# Minibinder mutants against geranylgeranylglyceryl phosphate synthase

The target was geranylgeranylglyceryl phosphate synthase from Methanospirillum hungatei JF-1.

Target sequence: MHTKWKTWAHVTKLDPDKHLTEDEIAEIATSGTDALILSGTLNITKDNMSQLRDQVKEYGLPLVVEPAGPESVIFHGIDLLYVASVMNTSDARWIVGKHRDWAMNPDIVWEKVIPEAYIVLNPNSAVGRVTGADCGISAEEVAAYASIADHYFKFPIVYIEYSGMYGNPDIVKRAGEAIDHAVLYYGGGIDSAEKAAEMAKYADTIVVGNAVYEKGVKTLLETVQAVQ

Starting binder: MTDEEKEELIRQLEKRLAALEEELRRVRAAADGGDEAAQAEARRLEQEVRQVQEEIVLLRNWF

Backbone model:
């Protein structure tokens, strides 16, 4: 894999089931964001994932797919596939069980797959509810999960996942202090330049998604500028 | 969670989804007529419908 993903400071998450005009896509793709993550939960298929890929591919940005499940996985025309394992759950299904079922598929392009160690901290999110993630853990416990993910499991990404909620910067800071090799991702509730700048102090890569749809492309541009 | 527990949870969520969708249809009639309280309630119900739909998809399809 030739993509320099470990150097990305800002990535933009786009949903194949949500509408953006051609002008909005062009603005996002030329904003200075380092990569696009194509990701969604509802009504996502290989077809609409491929359609979004095709809409954005001419801009030459690195393209990542982060699927909710196997039904939306594509490999052709994308650089990386991010696949999450939830660390802070007691249900092995969300750590490795469903992944085993997927791995029975002979068509996986493993060279593109990057595993993410998810630490899920929003109890009101769909992922928090269905995985039974222990979202109320302390900063010390988050740091311990991050340390295990990095030093013991050797995950290349530790991802602090707050979904649509803006998280606690001290938790992200403590997670970063606990890891040495993994890239620290933060996603959740970044909808202003100030929030982007704050989390960029502690995370290696910030992920901006909902703000594109909820507040518009100008807000996305402000988050990019804040971390440059 | 066992497969039986997962399937029961999905059935419960599907029942809840159907009830929410029926309530949303009733509230939308008033919201389309300009009732502001109904408009706010419709937005709340739409969000709740999306949340339940996401939970069902993740239970069925997460890696």
């Amino acid at each position: 894999m030739h993509t320099k993903w470990k150097t990305w400071a800002h990535v933009t998450k786009l949903d194949p089931d949500k509408h953006l005009t051609e002008d909005e896509i062009a603005e996002i793709a030329t904003s200075g964001t380092d990569a696009l993550i194509l990701s969604g939960t509802l009504n996502i298929t290989k077809d609409n994932m491929s359609q979004l890929r095709d809409q954005v591919k001419e801009y030459g940005l690195p393209l990542v797919v982060e699927p909710a499940g196997p039904e939306s996985v594509i490999f052709h025309g994308i650089d990386l596939l991010y696949v999450a394992s939830v660390m802070n759950t007691s249900d092995a299904r969300w750590i490795v069980g469903k992944h085993r079922d997927w791995a029975m598929n002979p068509d996986i392009v493993w060279e593109k797959v990057i595993p993410e160690a998810y630490i899920v901290l929003n109890p009101n999110s769909a992922v928090g509810r269905v995985t039974g993630a222990d979202c109320g853990i302390s900063a010390e416990e988050v740091a311990a999960y991050a340390s295990i993910a990095d030093h013991y499991f050797k995950f290349p990404i530790v991802y602090i996942e707050y979904s649509g909620m803006y998280g606690n910067p001290d938790i992200v800071k403590r997670a970063g202090e606990a890891i040495d090799h993994a890239v620290l991702y933060y996603g959740g509730g970044i909808d202003s330049a100030e929030k982007a700048a704050e989390m960029a102090k502690y995370a290696d890569t910030i992920v901006v998604g909902n703000a594109v749809y909820e507040k518009g492309v100008k807000t996305l541009l402000e988050t990019v500028q804040a971390v440059q | 969670m066992t497969d039986e527990e997962k399937e029961e949870l999905i059935r419960q969520l599907e029942k809840r989804l159907a009830a929410l969708e029926e309530e949303l249809r009733r509230v939308r009639a008033a919201a389309d007529g300009g009732d502001e309280a109904a408009q706010a309630e419709a937005r709340r119900l739409e969000q709740e419908v999306r949340q339940v739909q996401e939970e069902i998809v993740l239970l069925r399809n997460w890696f």

All structures and binding outcomes here were computed, not measured.

## The second helix and the tail

The first mutant was E55L/L58W/R60E. Binder Glu55 had formed a salt bridge with target Arg129, Leu58 had nestled against target Thr41, Ala126, Val127 and Val130, and the backbone of Arg60 had hydrogen-bonded to target Lys98. Predicted affinity fell sharply. No reliable pose emerged, so crowding by the tryptophan was only one possible cause.

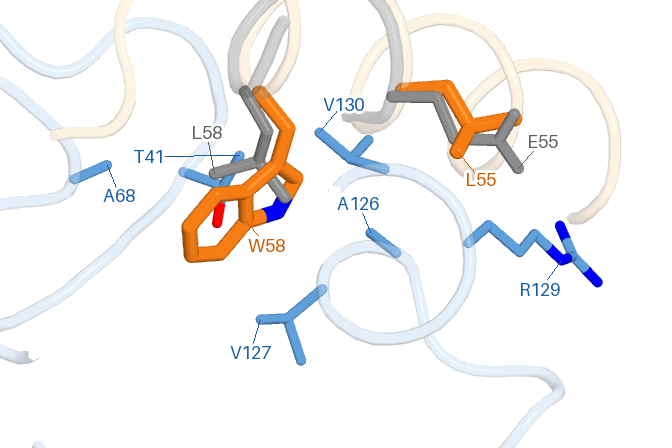
L58W and E55L near target Thr41, Ala126, Arg129 and Val130, with old side chains gray, new ones orange and target residues blue. Throughout, dashed lines are the polar contacts of just the one model drawn; only those that persist from model to model count as bonds in the text.

R50I/E55D/W62F altered binder Arg50, beside target Leu42, the bridging Glu55, and Trp62, which lay against target Ala84, Trp94, Tyr118 and Val127. It was predicted to be neutral. Asp55 kept the salt bridge, while Phe62 still met Trp94 and Val127 and added a backbone hydrogen bond to target Ala68, suggesting that a smaller ring sufficed.

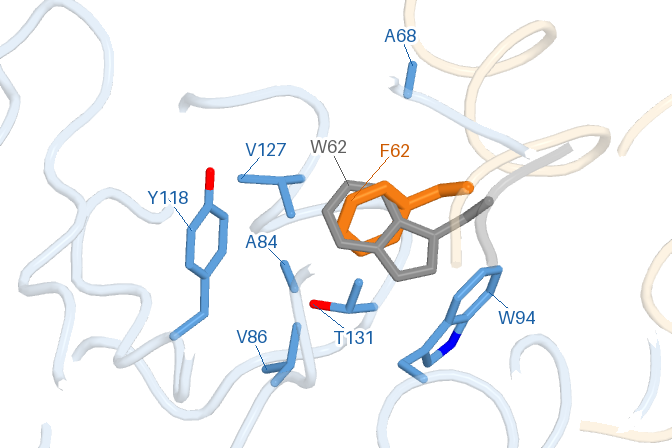
W62F with target Ala68, Ala84, Trp94, Tyr118 and Val127.

R50E/E55M/N61Y revisited binder Arg50 and Glu55 and replaced Asn61, a neighbor of target Glu71. The mutant ranked level with the start, which remained the parent sequence. Met55 covered target Ala126, Arg129 and Val130 without a salt bridge, a loss perhaps offset by a new hydrogen bond from binder Gln51 to Arg129.

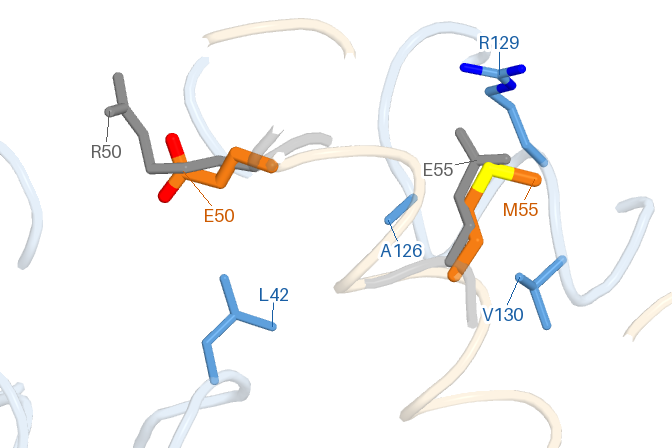
E55M and R50E with target Leu42, Ala126, Arg129 and Val130.

## Around target Arg93 and Arg129

In K6V/E22A/A40E, only binder Lys6 had been at the interface, close to the positive charges of target Arg93 and Lys98. The mutant was predicted to bind more tightly and became the parent sequence. Val6 rested against Arg93, so trading repulsion for nonpolar contact was the likeliest reason, although that change was not tested alone.

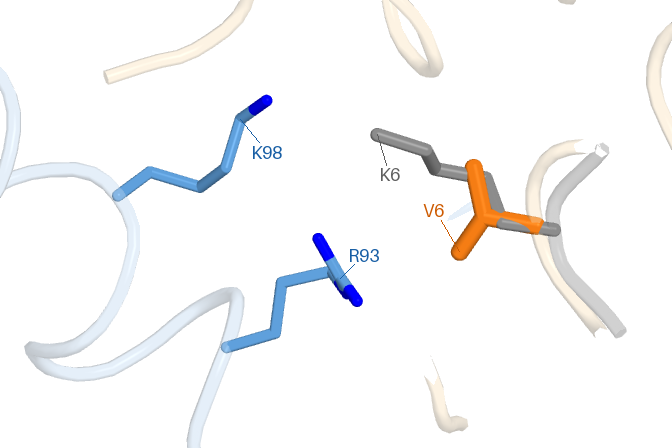
K6V beside target Arg93 and Lys98.

Next came K15A/Q51V/E55M. Binder Lys15 had no lasting target contact, Gln51 had hydrogen-bonded to the backbone of target Asn124, and Glu55 had paired with target Arg129. Predicted affinity rose, and all three changes were kept. Val51 and Met55 both lay on target Ala126 and Arg129, while binder Glu48 took over the salt bridge. Nonpolar side chains may have suited the arginine's aliphatic stem once its charge had another partner.

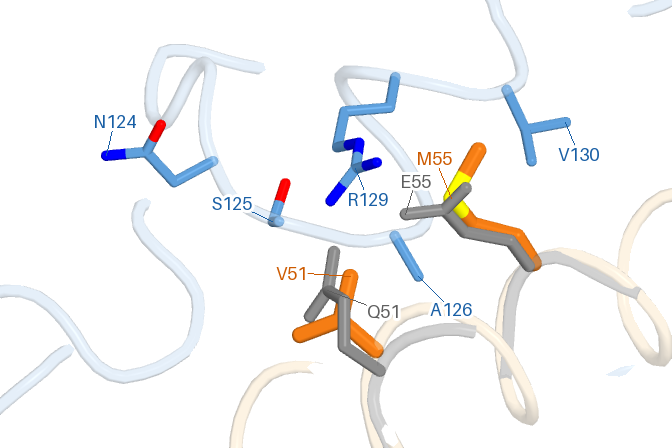
E55M and Q51V with target Asn124, Ala126, Arg129 and Val130.

## The tail near target Lys98

A30I/E36P/W62G combined two changes away from the interface with removal of the binder ring that touched target Trp94 and its neighbors. Predicted binding held steady, and the parent sequence stayed. The binder backbone gained hydrogen bonds from Gly62 and Leu59 to target Lys98 and from Phe63 to target Ala68, plausibly making up for the lost packing.

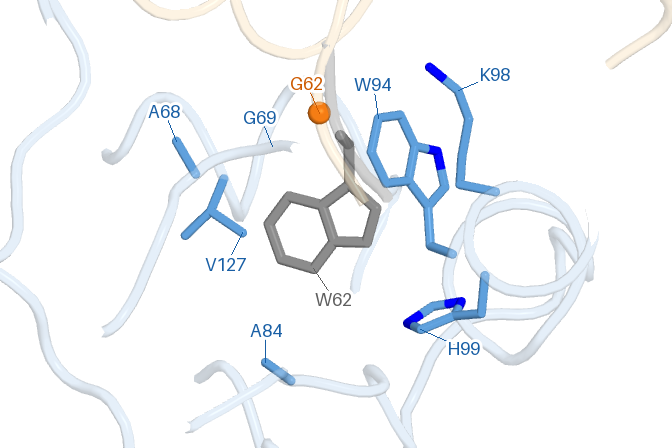
W62G with target Ala68, Trp94, Lys98 and Val127.

L59F/R60Y/F63I replaced binder Leu59, on target Trp94 and Val130; Arg60, which grazed target Lys98; and Phe63, in a target pocket that included Pro67, Pro70, Val73, Val83 and Trp102. This mutant ranked far lower. Phe59 kept the leucine's partners, but Ile63 no longer reached target Ala68, Val73, Val83 or His99. An underfilled pocket seemed the most probable cause.

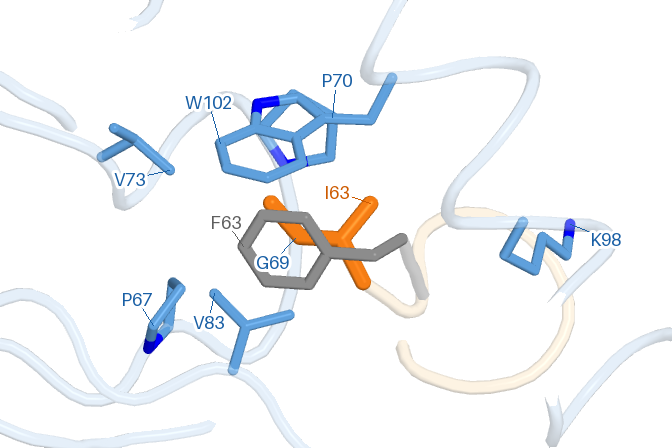
F63I with target Pro67, Pro70, Val73, Val83 and Trp102.

V6I/M55E/W62G changed the binder residues lying on target Arg93, Arg129 and Trp94, respectively. The combination was predicted to be neutral and was not kept. Ile6 stayed on Arg93, Glu55 regained its salt bridge, and backbone hydrogen bonds again appeared to stand in for the tryptophan.

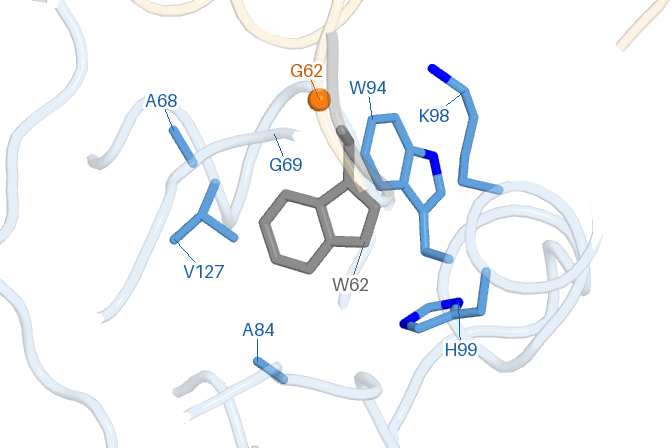
W62G with target Ala68, Ala84, Trp94 and Lys98.

## The helical face and the chain ends

V51E/E54I/M55V involved binder Val51 and Met55, over target Ala126 and Arg129, and Glu54, against target Thr41 and Leu42. By the model, the mutant was much less likely to bind. It could not be placed with confidence, leaving no contacts to explain why.

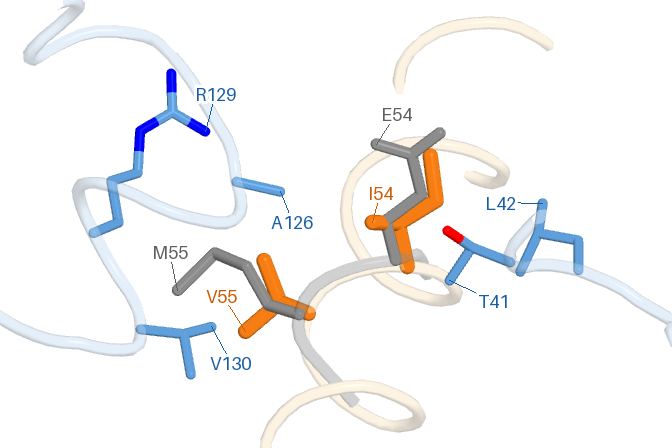
E54I and M55V with target Thr41, Leu42, Ala126 and Arg129.

E54Q/L58I/L59M changed binder Glu54 again, along with the leucines that touched target Val130. It was predicted to bind more weakly. Gln54 and Met59 retained their predecessors' partners, but Ile58 exchanged target Thr41 for Trp94, and binder Asp3 lost its salt bridge to target Arg93. Isoleucine's branching near the backbone may have fitted less well.

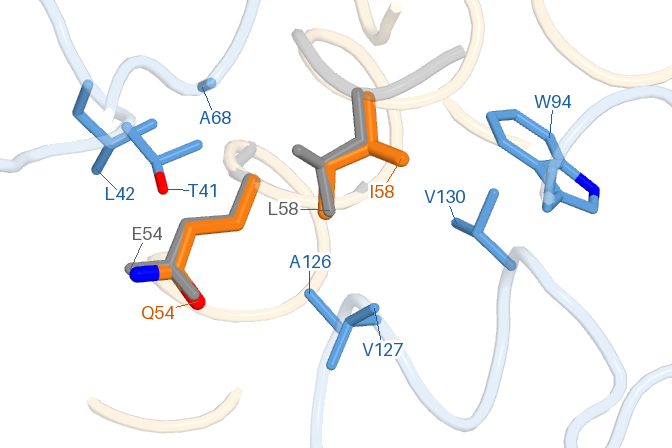
L58I and E54Q with target Thr41, Leu42, Trp94 and Val130.

Before T2Y/V6S/R50F, binder Thr2 had brushed target Arg93, Val6 had leaned on it, and Arg50 had just reached target Leu42. The changes were predicted to be deleterious. Tyr2 hydrogen-bonded to target Arg100 and Asp101, and Ser6 to Arg93, but binder Met1 lost its backbone bonds to target Asp91 and Arg93, and Asp3 its salt bridge. The new contacts apparently did not repay those losses.

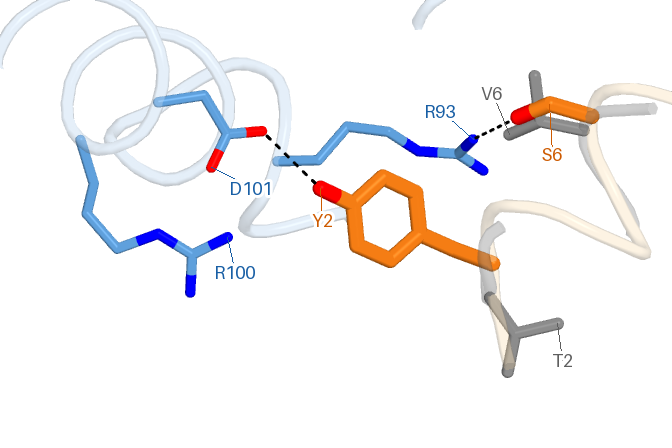
T2Y and V6S with target Arg93, Arg100 and Asp101.

R25A/V51T/W62G replaced binder Arg25, clear of the target; Val51, on target Ala126 and Arg129; and Trp62, against target Trp94. It ranked slightly higher and became the parent sequence. Thr51 kept the valine's partners, and the tail again made backbone bonds to target Lys98 and Ala68. Since earlier Gly62 mutants had been neutral, the small gain could not be assigned to glycine alone.

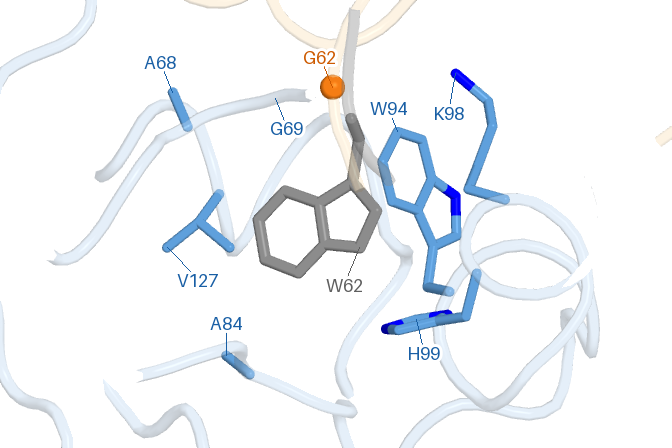
W62G with target Ala68, Gly69, Trp94 and Lys98.

V57Y/N61F/G62W put rings at binder Val57, next to target Thr41; Asn61, which skimmed the target loop around Gly69; and Gly62, bonded to target Lys98. Predicted affinity fell. Tyr57 reached target Ile44 and Glu71 and Trp62 returned to target Trp94, but binder residues 59 and 62 lost their bonds to Lys98, and Glu54 its packing on target Thr41 and Leu42. The added bulk may have displaced more useful contacts.

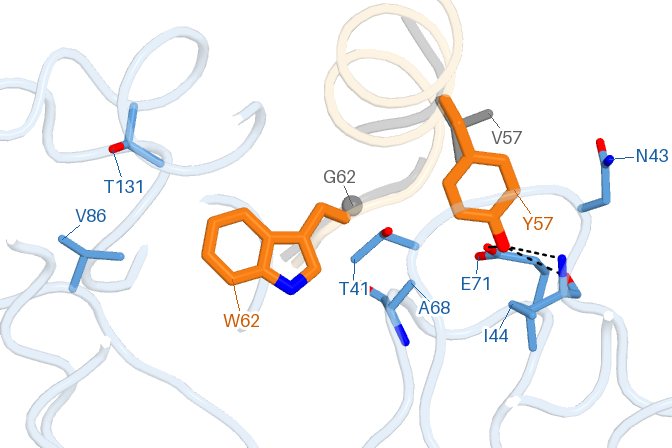
G62W and V57Y with target Thr41, Ile44, Ala68, Glu71 and Val86.

## The target helix from Ala126 to Val130

In A19V/V52T/M55E, binder Ala19 and Val52 had lacked stable target contacts, whereas Met55 had covered target Ala126, Arg129 and Val130. The mutant ranked lower. Glu55 kept those partners and added a salt bridge, which may have offered little with binder Glu48 already paired to Arg129. Valine and threonine, both poor helix formers, could also have contributed.

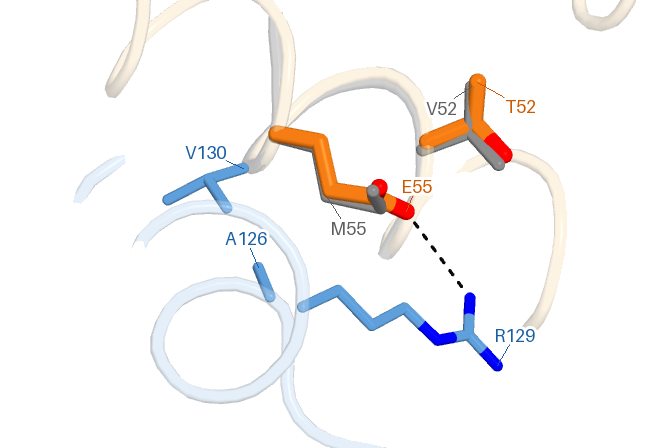
M55E and V52T with target Ala126, Arg129 and Val130.

T51I/M55E/V57Q changed binder Thr51 and Met55, both on target Arg129, and Val57, on target Thr41. It was predicted to bind slightly more weakly. All three positions kept their partners and Glu55 bridged to Arg129, while binder Arg50 paired with target Asp15 but approached the like charge of target Lys18. These contacts gave no clear explanation.

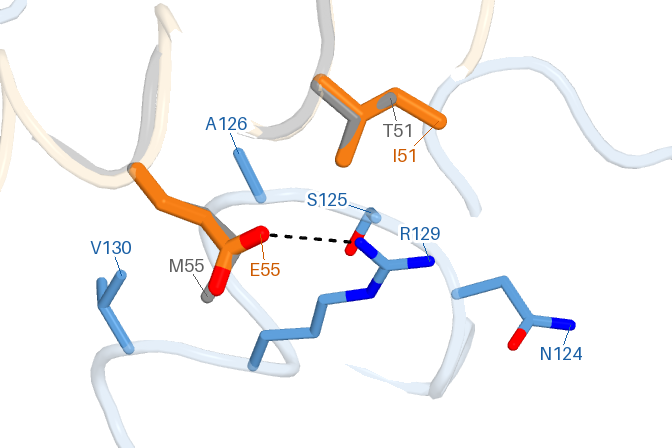
M55E and T51I with target Asn124, Ala126, Arg129 and Val130.

## The whole interface

The best design carried K6V/K15A/E22A/R25A/A40E/Q51T/E55M/W62G. It ranked far higher than the start, with a confidently predicted interface.

Final binder: MTDEEVEELIRQLEARLAALEAELARVRAAADGGDEAAQEEARRLEQEVRTVQEMIVLLRNGF

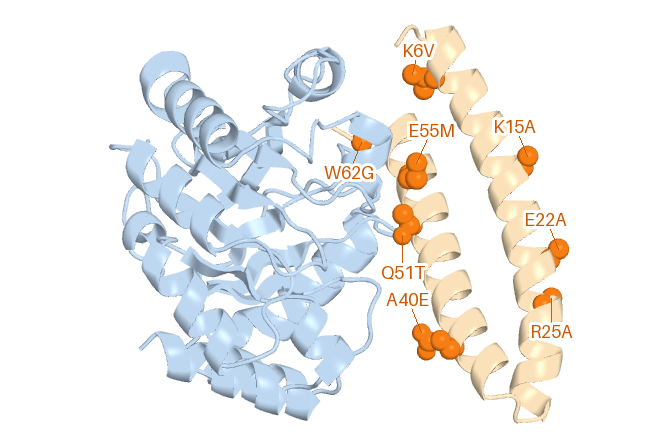
The final complex, with the target pale blue, the binder pale orange and side chains that differ from the start as orange spheres.

Although changes were always tested in groups, the predictions favored an aromatic binder Phe63 in the pocket by target Trp102, and Leu58 and Leu59 against target Val130. They also favored valine or threonine at binder position 51 and, less decisively, methionine at 55, with Glu48 countering target Arg129. Binder Glu54 and Val57 were retained beside target Thr41. Near target Arg93, the preferred binder had a nonpolar residue at 6, an acidic Asp3 and backbone bonds from Met1. Position 62 accepted either an aromatic ring or a glycine bonding through its backbone.

The predictions disfavored combinations that placed lysine or serine at binder position 6, shrank Phe63, replaced Glu54 or Leu58, or crowded positions 57, 61 and 62 with rings.